The target is a type II toxin-antitoxin system HicA family toxin from unclassified Clostridium.

Target sequence: MRDGIREDILNCLQKHPADFNNLLEMMNDKGYEIKRGKHTAIRGKEQKRFIRFRSLGEEFSEGNLKKVIAGEMAPPTKNEKPNMPE

Starting binder, a nanobody, numbered sequentially along the chain rather than by an antibody scheme: DVQLVESGGGLVQPGGSLRLSCAASGRPISNRYLGWFRQAPGKEREFVVAIYMGGSTDDAVSLEGRFTISRDNAKNTVYLQINSLRPEDTAVYYCASAFSVSEDGELYEEQFEYWGQGTLVTVSS

Co-folded model of the target and the binder:
Amino acid sequence: MRDGIREDILNCLQKHPADFNNLLEMMNDKGYEIKRGKHTAIRGKEQKRFIRFRSLGEEFSEGNLKKVIAGEMAPPTKNEKPNMPE
Amino acid sequence: DVQLVESGGGLVQPGGSLRLSCAASGRPISNRYLGWFRQAPGKEREFVVAIYMGGSTDDAVSLEGRFTISRDNAKNTVYLQINSLRPEDTAVYYCASAFSVSEDGELYEEQFEYWGQGTLVTVSS
């Protein structure tokens, strides 16, 4: 369930949304419900509850995604890599 | 972008019925929240009825269930059925689209990002 959401976010990011609001609209086009407020939340067809972006991992947090959209960070990966020694 | 164009307005008799149409283009409406608003002369725009993404509807209680929203995703069109028309229903009716709800899960006017130009309904006295 969460992997599918992460994959959908990554797919939307590849289309270069203009801002976070545009990313949310793209997610809605894919069938997600979007709840605004202090923390943006989303719900897919298979979910009973809304979840915040941070619950997908810190790299998918609203703040980090805004930086990715602005070109200030690389997009997140769905699969975690081990930390590499220096 | 979503473009919305209302039609079906006109002059009607009290007690009559009217169906308004709102043709959408640019994006599908299948996952959108859709609503109808109206603005009578000299008054603020007010909420009439909305349809949520899952198909449930919410209407203004003061309108006594006389207003029914529906949509046809295949035609990318939303409808407003108005029954038992009264002179106080005279207004410009606006179709609007949103992709999100507020924190409490409700649709307020501020969530609607795309608006039509409106269609005038006049109920004769």
């Amino acid at each position: 369930m969460r992997d599918g959401i992460r994959e959908d976010i990554l797919n939307c990011l590849q289309k270069h949304p203009a801002d976070f609001n545009n990313l949310l609209e793209m997610m809605n086009d894919k069938g997600y419900e979007i709840k605004r407020g202090k923390h943006t939340a989303i719900r897919g067809k298979e979910q009973k509850r809304f979840i915040r972006f941070r619950s997908l991992g810190e790299e998918f947090s609203e703040g980090n995604l805004k930086k990715v959209i602005a070109g200030e960070m690389a997009p997140p990966t769905k699969n975690e890599k081990p930390n590499m020694p220096e | 972008d979503v473009q919305l164009v209302e039609s079906g307005g006109g002059l009607v008799q009290p007690g009559g019925s009217l169906r308004l149409s709102c043709a959408a283009s640019g994006r599908p409406i299948s996952n959108r929240y859709l609503g109808w608003f109206r603005q009578a002369p000299g008054k603020e725009r007010e909420f009439v009825v909305a349809i949520y993404m899952g198909g449930s509807t919410d209407d203004a209680v003061s309108l006594e269930g006389r207003f029914t929203i529906s949509r046809d995703n295949a035609k990318n069109t939303v409808y407003l059925q108005i029954n038992s028309l009264r002179p106080e229903d005279t207004a410009v009716y606006y179709c609007a689209s949103a992709f999100s709800v507020s924190e409490d899960g409700e649709l307020y006017e501020e969530q609607f990002e795309y608006w039509g130009q409106g269609t005038l309904v006049t109920v004769s006295s």

All structures and outcomes here are computed, not measured: each effect comes from comparing how a structure prediction model rates the interface of one design against that of another.

Do Arg32Leu in CDR1 and Met53Arg in CDR2, made together, render the binder–target association less stable? Yes, it is predicted to become far less stable, so the starting design remains the running best. There, the binder's Arg32 lies against the target's Glu25 and forms salt bridges with Glu25 and Asp29, while Met53 touches the target's Gly31 and Glu33. The variant has no reliably modelled placement, so its new contacts cannot be read. Leucine carries no charge and cannot replace those salt bridges, which probably contributes, but this pair alone does not divide the blame between its two mutations.

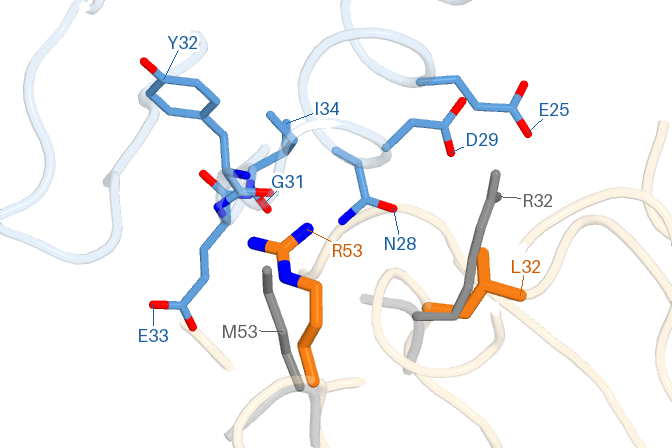
Arg32Leu and Met53Arg laid onto the earlier design's pose, with old side chains in gray, new ones in orange, and the target's Glu25, Asn28, Asp29, Gly31, Tyr32, Glu33 and Ile34 in blue. These views use one predicted model apiece and draw its polar contacts as dashes; some don't hold up in repeat predictions, and the text doesn't count them.

Does the Ser102Asp variant, changed in CDR3, outperform the running best at binding? No, it is predicted to underperform, and the starting design is kept. Ser102 has only slight contact with the target's Lys35 and Arg36. An acidic side chain near two basic residues might look attractive, yet the model does not settle on a dependable pose for it. The contacts do not explain the loss.

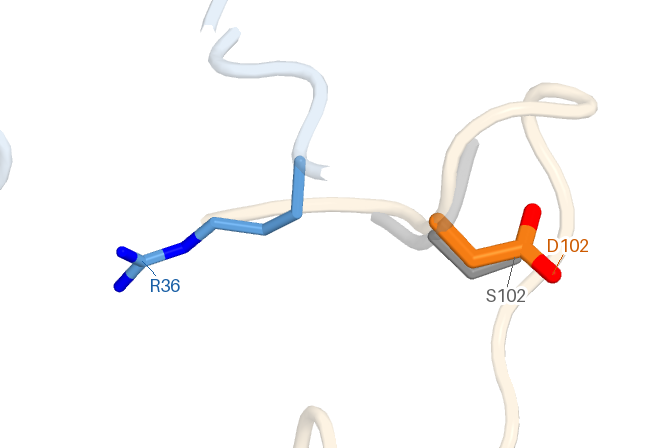
Ser102Asp beside the target's Arg36.

Evaluate Arg27Ile in CDR1 with Val101Ile in CDR3: better binder, worse binder, or equivalent? Much the worse binder, by prediction; the running best does not change. Arg27 normally contacts the target's Glu25 and makes salt bridges with Glu25 and Asp29. Val101 pairs backbone to backbone with the target's Ile34 and Arg36 and rests against Lys35. No trustworthy arrangement emerges for the variant. Losing the positive charge at 27 is a likely handicap, since isoleucine cannot form a salt bridge, but the share due to Val101Ile stays unknown.

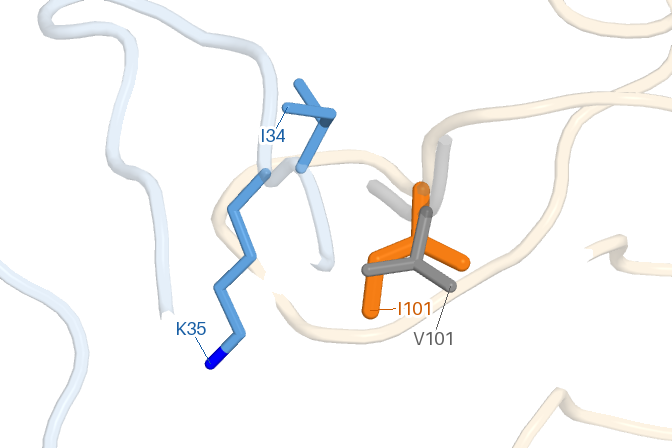
Val101Ile near the target's Ile34 and Lys35.

Following Arg27Thr in CDR1 and Phe99Ile in CDR3, how does the binder compare with the running best in its binding to the target? It is predicted to bind far worse, and the starting design stays in place. Arg27 supplies the salt bridges to the target's Glu25 and Asp29, and Phe99 sits against Leu24, Glu25 and Asn28. The variant's pose is too uncertain to show what replaces them. Threonine is uncharged and isoleucine is not aromatic, so either change could plausibly hurt; the trial cannot say which matters more.

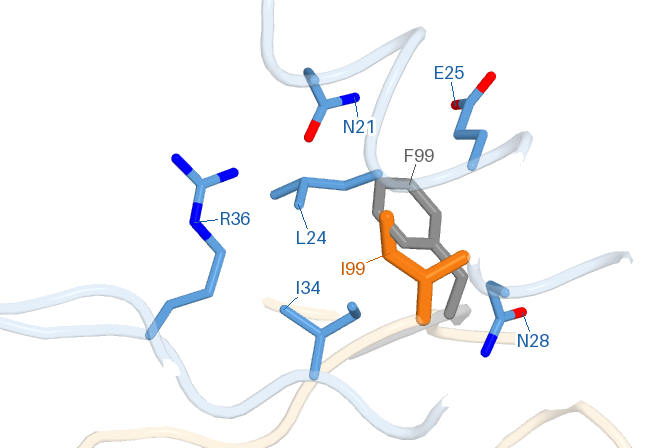
Phe99Ile among the target's Asn21, Leu24, Glu25, Asn28, Ile34 and Arg36.

Is the binding of the binder to the target lower or higher after Phe99Met in CDR3? Much lower, according to the prediction, so the mutation is not kept. This time position 99 changes alone. Phe99 covers the target's Leu24, Glu25 and Asn28, whereas the methionine variant yields no pose firm enough to interpret. Methionine is hydrophobic too, so greasiness by itself seems not to be enough; the aromatic ring is probably part of what this site rewards.

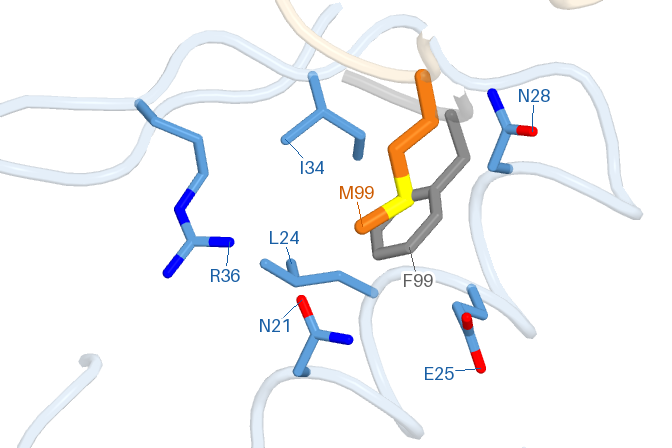
Phe99Met among the target's Asn21, Leu24, Glu25, Asn28, Ile34 and Arg36.

I'm deciding whether to order the Met53Arg variant of this binder, changed in CDR2. Does it bind the target better or worse than the running best? Better; binding is predicted to improve, and this variant becomes the running best. Met53 contacts the target's Gly31 and Glu33. Arg53 still lies against Glu33, and its side chain now hydrogen-bonds to the backbone of Gly31 and Tyr32. Elsewhere, the backbone of Phe99 gains a hydrogen bond to the target's Asn28, while the binder's Asn31 no longer packs against that residue. The likely benefit is that a long, polar, positively charged side chain can make hydrogen bonds methionine cannot.

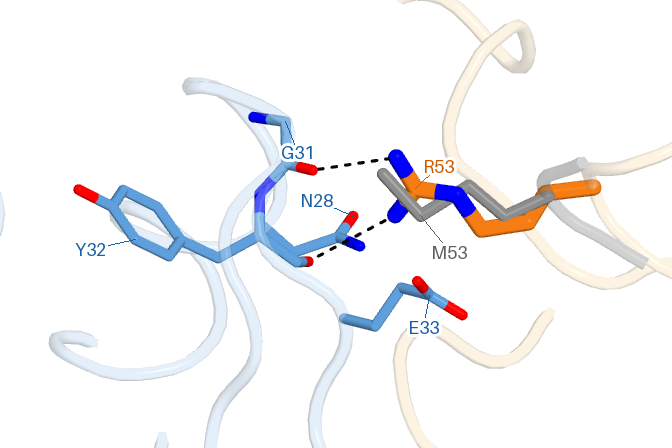
Met53Arg with the target's Asn28, Gly31, Tyr32 and Glu33.

Does Arg53Ile, at that same CDR2 position, make the binder–target association less stable? Yes, it is predicted to become less stable, and Arg53 is retained. Ile53 has only a faint contact with the target's Glu33, and the hydrogen bonds to the backbone of Gly31 and Tyr32 are gone. Some contacts appear elsewhere: the binder's Asn31 reaches Gly31 and the backbone of Tyr32, and Glu103 hydrogen-bonds to the backbone of Lys38. Ser100, however, loses its hydrogen bond to Arg36. Isoleucine's nonpolar side chain cannot make the hydrogen bonds of arginine, which probably outweighs the gains.

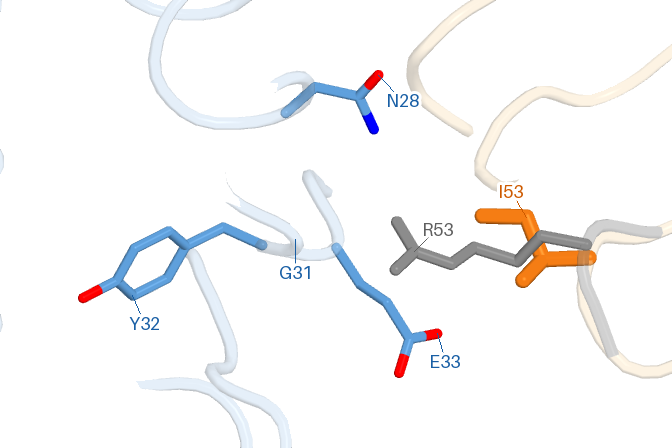
Arg53Ile with the target's Asn28, Gly31, Tyr32 and Glu33.

Does the variant carrying Arg32Gly in CDR1 and Tyr114Ile in CDR3 outperform the running best at binding? No, it is predicted to underperform by a wide margin, and the Arg53 design carries on. Both original residues meet the target's Glu25: Arg32 through packing and a salt bridge, with another to Asp29, and Tyr114 through packing and a hydrogen bond. The variant's own contacts are left unresolved. Glycine has no charge and isoleucine no hydroxyl, so both mutations remove chemistry suited to Glu25, though their separate costs remain unknown.

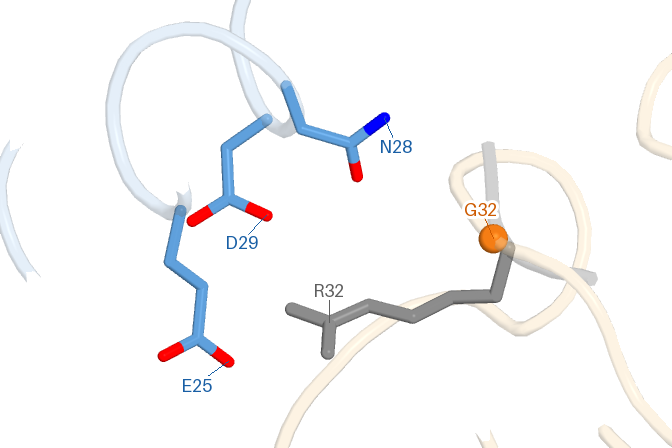
Arg32Gly laid onto the earlier design's pose, with the target's Glu25, Asn28 and Asp29.

Evaluate Ser30Arg in CDR1: better binder, worse binder, or equivalent? Equivalent, as far as the prediction can tell, and the running best is left as it was. Neither Ser30 nor Arg30 holds a steady contact with the target. The added positive charge apparently finds no partner, which fits the lack of any clear effect.

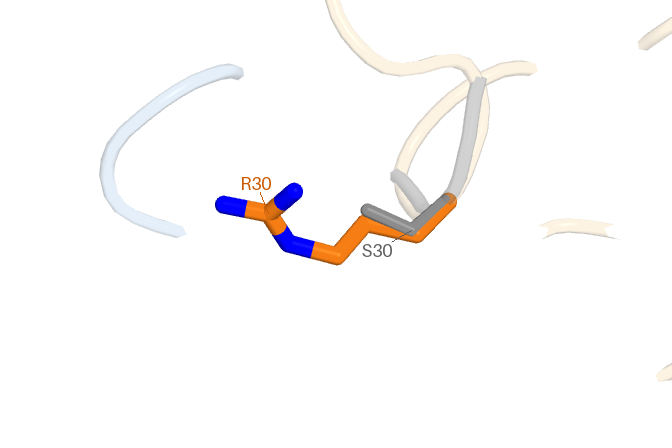
Ser30Arg, with no target residue close enough to be drawn.

Following Arg53Phe in CDR2, how does the binder compare with the running best in its binding to the target? It is predicted to bind worse, so Arg53 stays. Phe53 touches the target's Gly31, Tyr32 and Glu33, a broader set than Arg53 packs against, but it makes no hydrogen bonds to the backbone of Gly31 and Tyr32. The binder's Asn31 regains packing on Asn28, while the backbone hydrogen bond from Phe99 to Asn28 disappears. The added packing evidently does not compensate, probably because phenylalanine's side chain is nonpolar.

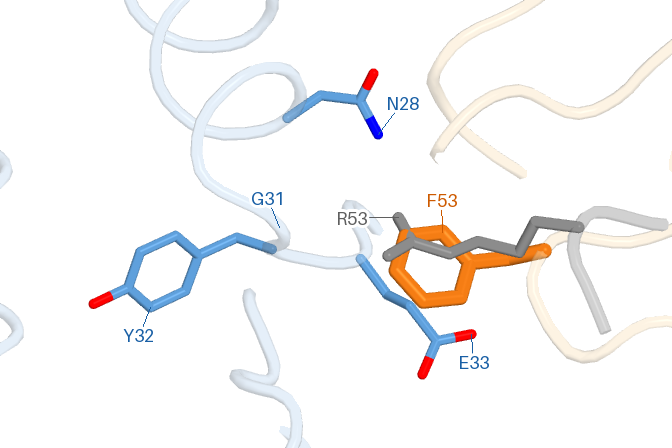
Arg53Phe with the target's Asn28, Gly31, Tyr32 and Glu33.

Is the binding of the binder to the target lower or higher after Phe99Met and Glu113Asn, both in CDR3? Much lower, by prediction, and neither mutation is carried forward. In the running best, Phe99 packs against the target's Asn21, Leu24, Glu25 and Asn28, with a backbone hydrogen bond to Asn28. Met99 keeps most of that packing and adds Ile34, but loses Asn21 and the hydrogen bond. Glu113 gives up a hydrogen bond to Asn21 and a salt bridge with Arg36; Asn113 merely grazes Glu25.

Glu103 gains contacts with Lys38 and His39, yet Arg27 and Arg32 both lose packing on Glu25, and Arg32 loses its salt bridge with Asp29. Asparagine's lack of charge accounts for the lost Arg36 salt bridge, but the overall drop belongs to the pair.

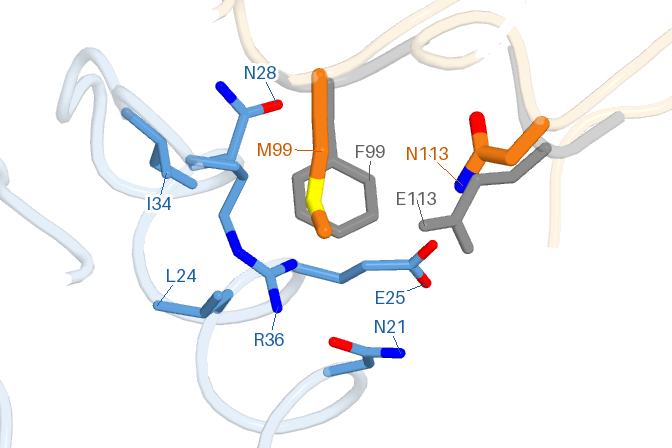
Phe99Met and Glu113Asn with the target's Asn21, Leu24, Glu25, Asn28, Ile34 and Arg36.

I'm deciding whether to order the variant with Phe99Tyr and Val101Trp, both in CDR3. Does it bind the target better or worse than the running best? Much worse; binding is predicted to drop sharply, and the running best holds. Phe99 occupies the surface around the target's Leu24 and Asn28, while Val101 pairs with the backbone of Ile34 and Arg36 and packs on Lys35. The variant's placement is too doubtful to interpret. Tyrosine remains aromatic, so a missing ring cannot be the reason here; tryptophan's much greater bulk may be hard to fit, but the two effects are not separated.

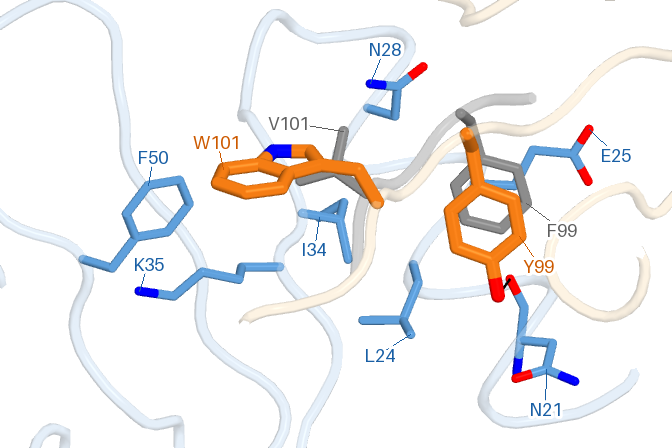
Phe99Tyr and Val101Trp with the target's Asn21, Leu24, Glu25, Asn28, Ile34, Lys35 and Phe50.

Do Ser100Ala and Glu113Arg, both in CDR3, make the binder–target association less stable? No, predicted stability is about the same, and the variant does not replace the running best. Ala100 still packs against the target's Ile34 and Arg36 but loses serine's hydrogen bond to Arg36. Arg113 touches Asn21, without the hydrogen bond to it or the salt bridge with Arg36 that Glu113 makes. The binder's Asn31 gains packing on Asn28, which may offset part of the loss; the contacts do not fully explain the balance.

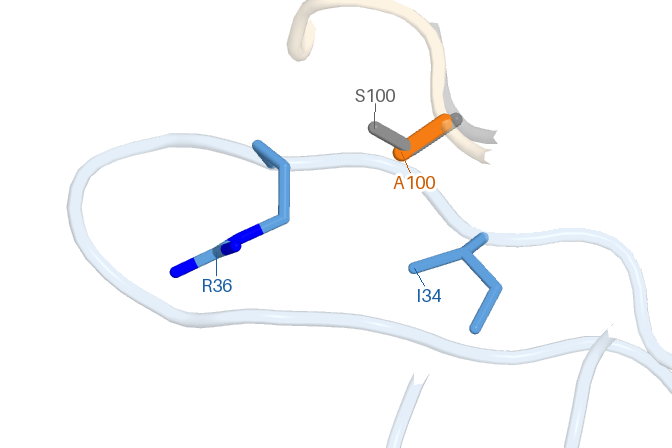
Ser100Ala with the target's Ile34 and Arg36.

Does the Ser102Asp variant, now built in CDR3 of the Arg53 design, outperform the running best at binding? No, it is predicted to underperform badly, and Ser102 is kept. Serine's contact with the target's Lys35 and Arg36 is slight, and the aspartate version again lacks a dependable pose. The apparent charge match brings no predicted benefit in this background either, and the cause remains unexplained.

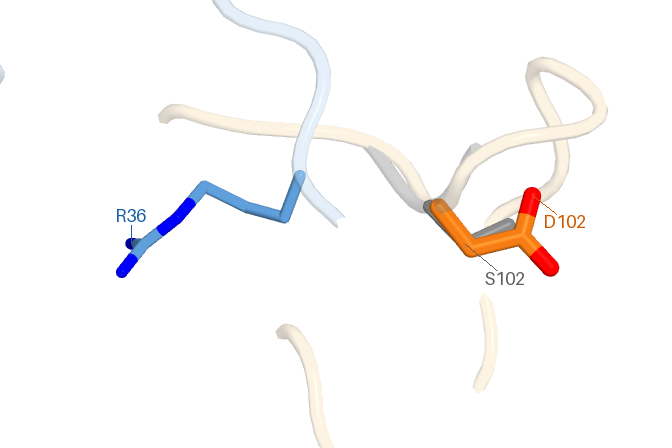
Ser102Asp, in the Arg53 background, beside the target's Arg36.

Evaluate Tyr33Glu in CDR1: better binder, worse binder, or equivalent? A far worse binder, on the model's prediction, so Tyr33 remains. The binder's Tyr33 just reaches the target's own residue 33, which is a glutamate. No clear pose is available for the variant, but placing a second negative charge near that glutamate probably introduces repulsion.

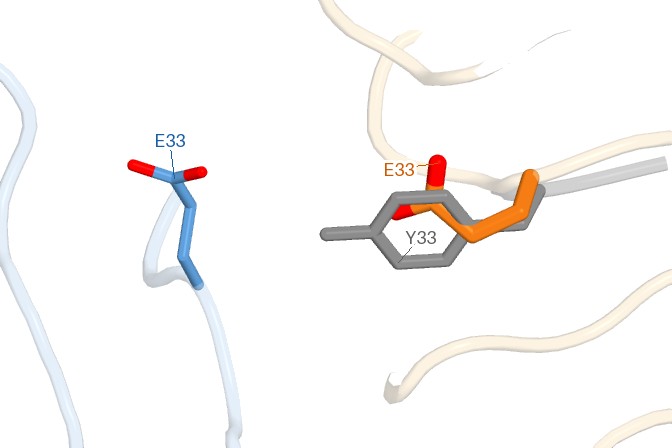
The binder's Tyr33Glu beside the target's Glu33.

Following Val101Ser and Glu113Asn in CDR3, how does the binder compare with the running best in its binding to the target? It is predicted to bind worse, and both original residues stay. Ser101 preserves the backbone pairing with the target's Ile34 and Arg36 but loses valine's packing on Lys35. Asn113 barely meets Glu25 and lacks glutamate's salt bridge with Arg36 and hydrogen bond to Asn21. Ser100 also loses its hydrogen bond to Arg36. New hydrogen bonds from Arg32 to Asn28 and from Glu103 to the backbone of Lys38 do not rescue the variant. Serine's smaller, more polar side chain may contribute, but the pair hides its individual effect.

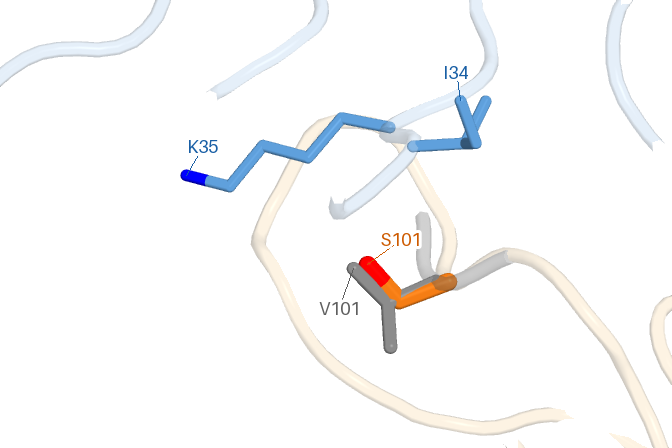
Val101Ser with the target's Ile34 and Lys35.

Is the binding of the binder to the target lower or higher after Arg32His in CDR1 and Ser100Arg in CDR3? Far lower, by prediction, and the running best is unchanged. Arg32 forms salt bridges with the target's Glu25 and Asp29; Ser100 packs against Ile34 and Arg36 and hydrogen-bonds to Arg36. The variant's contacts cannot be assigned with confidence. An arginine at 100 would bring positive charge towards the target's Arg36, a plausible source of repulsion, but the histidine mutation may matter as much.

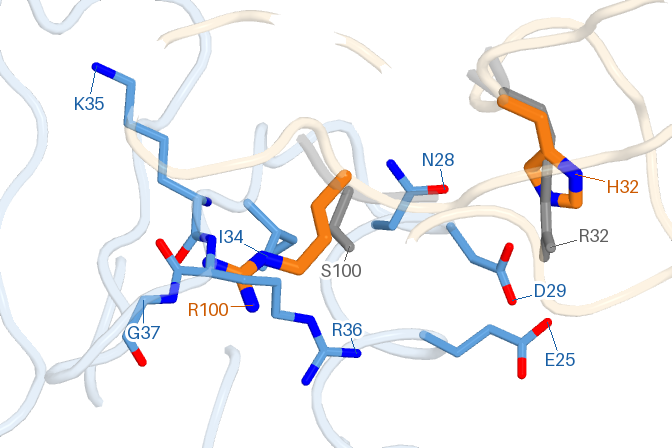
Arg32His and Ser100Arg laid onto the earlier design's pose, with the target's Glu25, Asn28, Asp29, Ile34, Lys35, Arg36 and Gly37.

I'm deciding whether to order the variant with Pro28Ser in CDR1 and Glu106Arg in CDR3. Does it bind the target better or worse than the running best? Better; binding is predicted to improve, and both mutations join Arg53 in the new running best. Neither position has a steady target contact before or after the change. The one recorded gain is packing between the binder's Asn31 and the target's Asn28. That does not establish why the variant does better, or which mutation helps.

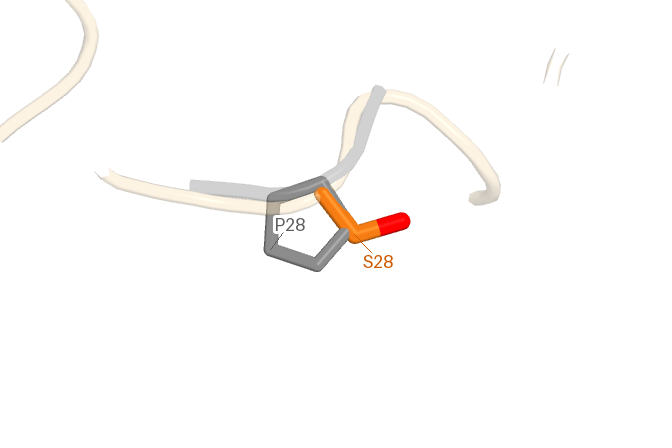
Pro28Ser, with no target residue close enough to be drawn.

Does Arg32Leu in CDR1, made alone on this newest design, render the binder–target association less stable? Yes, it is predicted to become far less stable, and Arg32 is retained. Arg32 packs against the target's Glu25 and forms salt bridges with Glu25 and Asp29; the leucine variant has no pose clear enough to supply new contacts. With no second mutation involved, the result points to arginine's positive charge as a probable requirement beside these two acidic residues.

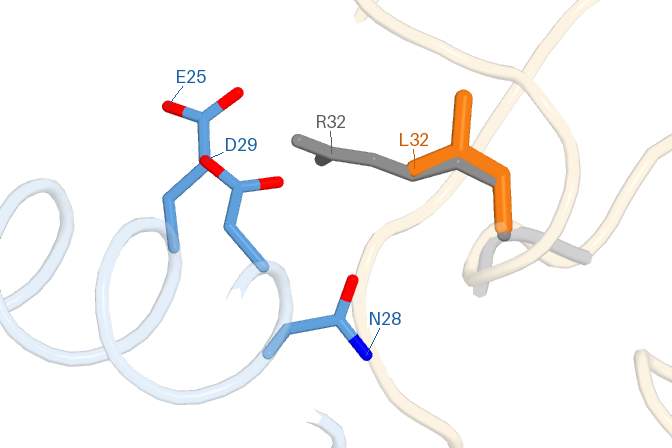
Arg32Leu laid onto the earlier design's pose, with the target's Glu25, Asn28 and Asp29.

The overall best is therefore the design carrying Met53Arg, Pro28Ser and Glu106Arg. It is predicted to bind far better than the starting design, although its modelled interface earns only moderate confidence.

Final binder sequence: DVQLVESGGGLVQPGGSLRLSCAASGRSISNRYLGWFRQAPGKEREFVVAIYRGGSTDDAVSLEGRFTISRDNAKNTVYLQINSLRPEDTAVYYCASAFSVSEDGRLYEEQFEYWGQGTLVTVSS

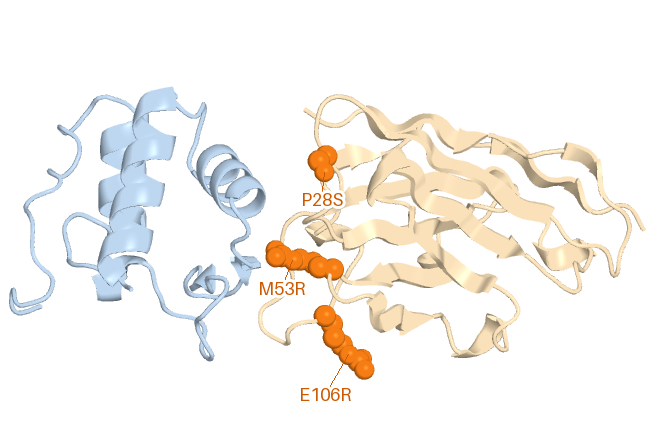
The whole final complex, with the target in pale blue, the binder in pale orange, and the side chains that differ from the start as orange spheres.

What does this target want from a binder? On its acidic face, the predictions favor positive charge: Arg32 meets Glu25 and Asp29, and replacing it with leucine alone is very costly. Arg27 makes similar salt bridges, but it is only ever replaced alongside another residue, so its own importance is less certain. Beside Gly31, Tyr32 and Glu33, the best choice tried at position 53 is arginine, which combines contact with hydrogen bonding; methionine, isoleucine and phenylalanine all fare worse.

Around Leu24 and Asn28, the predictions favor phenylalanine at 99. Methionine alone is a poor substitute, while isoleucine and tyrosine fail only in pairs. Along Ile34 to Arg36, Val101 offers backbone pairing and modest bulk, though no change there is tested alone. Ser100 tolerates alanine in one pair, whereas arginine appears in a pair that fails. Tyr114 suits Glu25 by packing and hydrogen bonding, but its only replacement is also paired. Glu113 can bridge to Arg36, yet one pair that removes this bridge performs about equally, so it should not be treated as essential.

The predictions advise against aspartate at 102, even near basic residues, and against glutamate at 33, close to the target's own glutamate. Away from direct contact, Ser30Arg changes little, while Pro28Ser with Glu106Arg helps for reasons the contacts leave open. The favored recipe is to keep the arginines facing the acidic residues, the aromatic ring at 99 and the strand pairing at 101, and to choose side chains at the edges that can hydrogen-bond as well as fill space.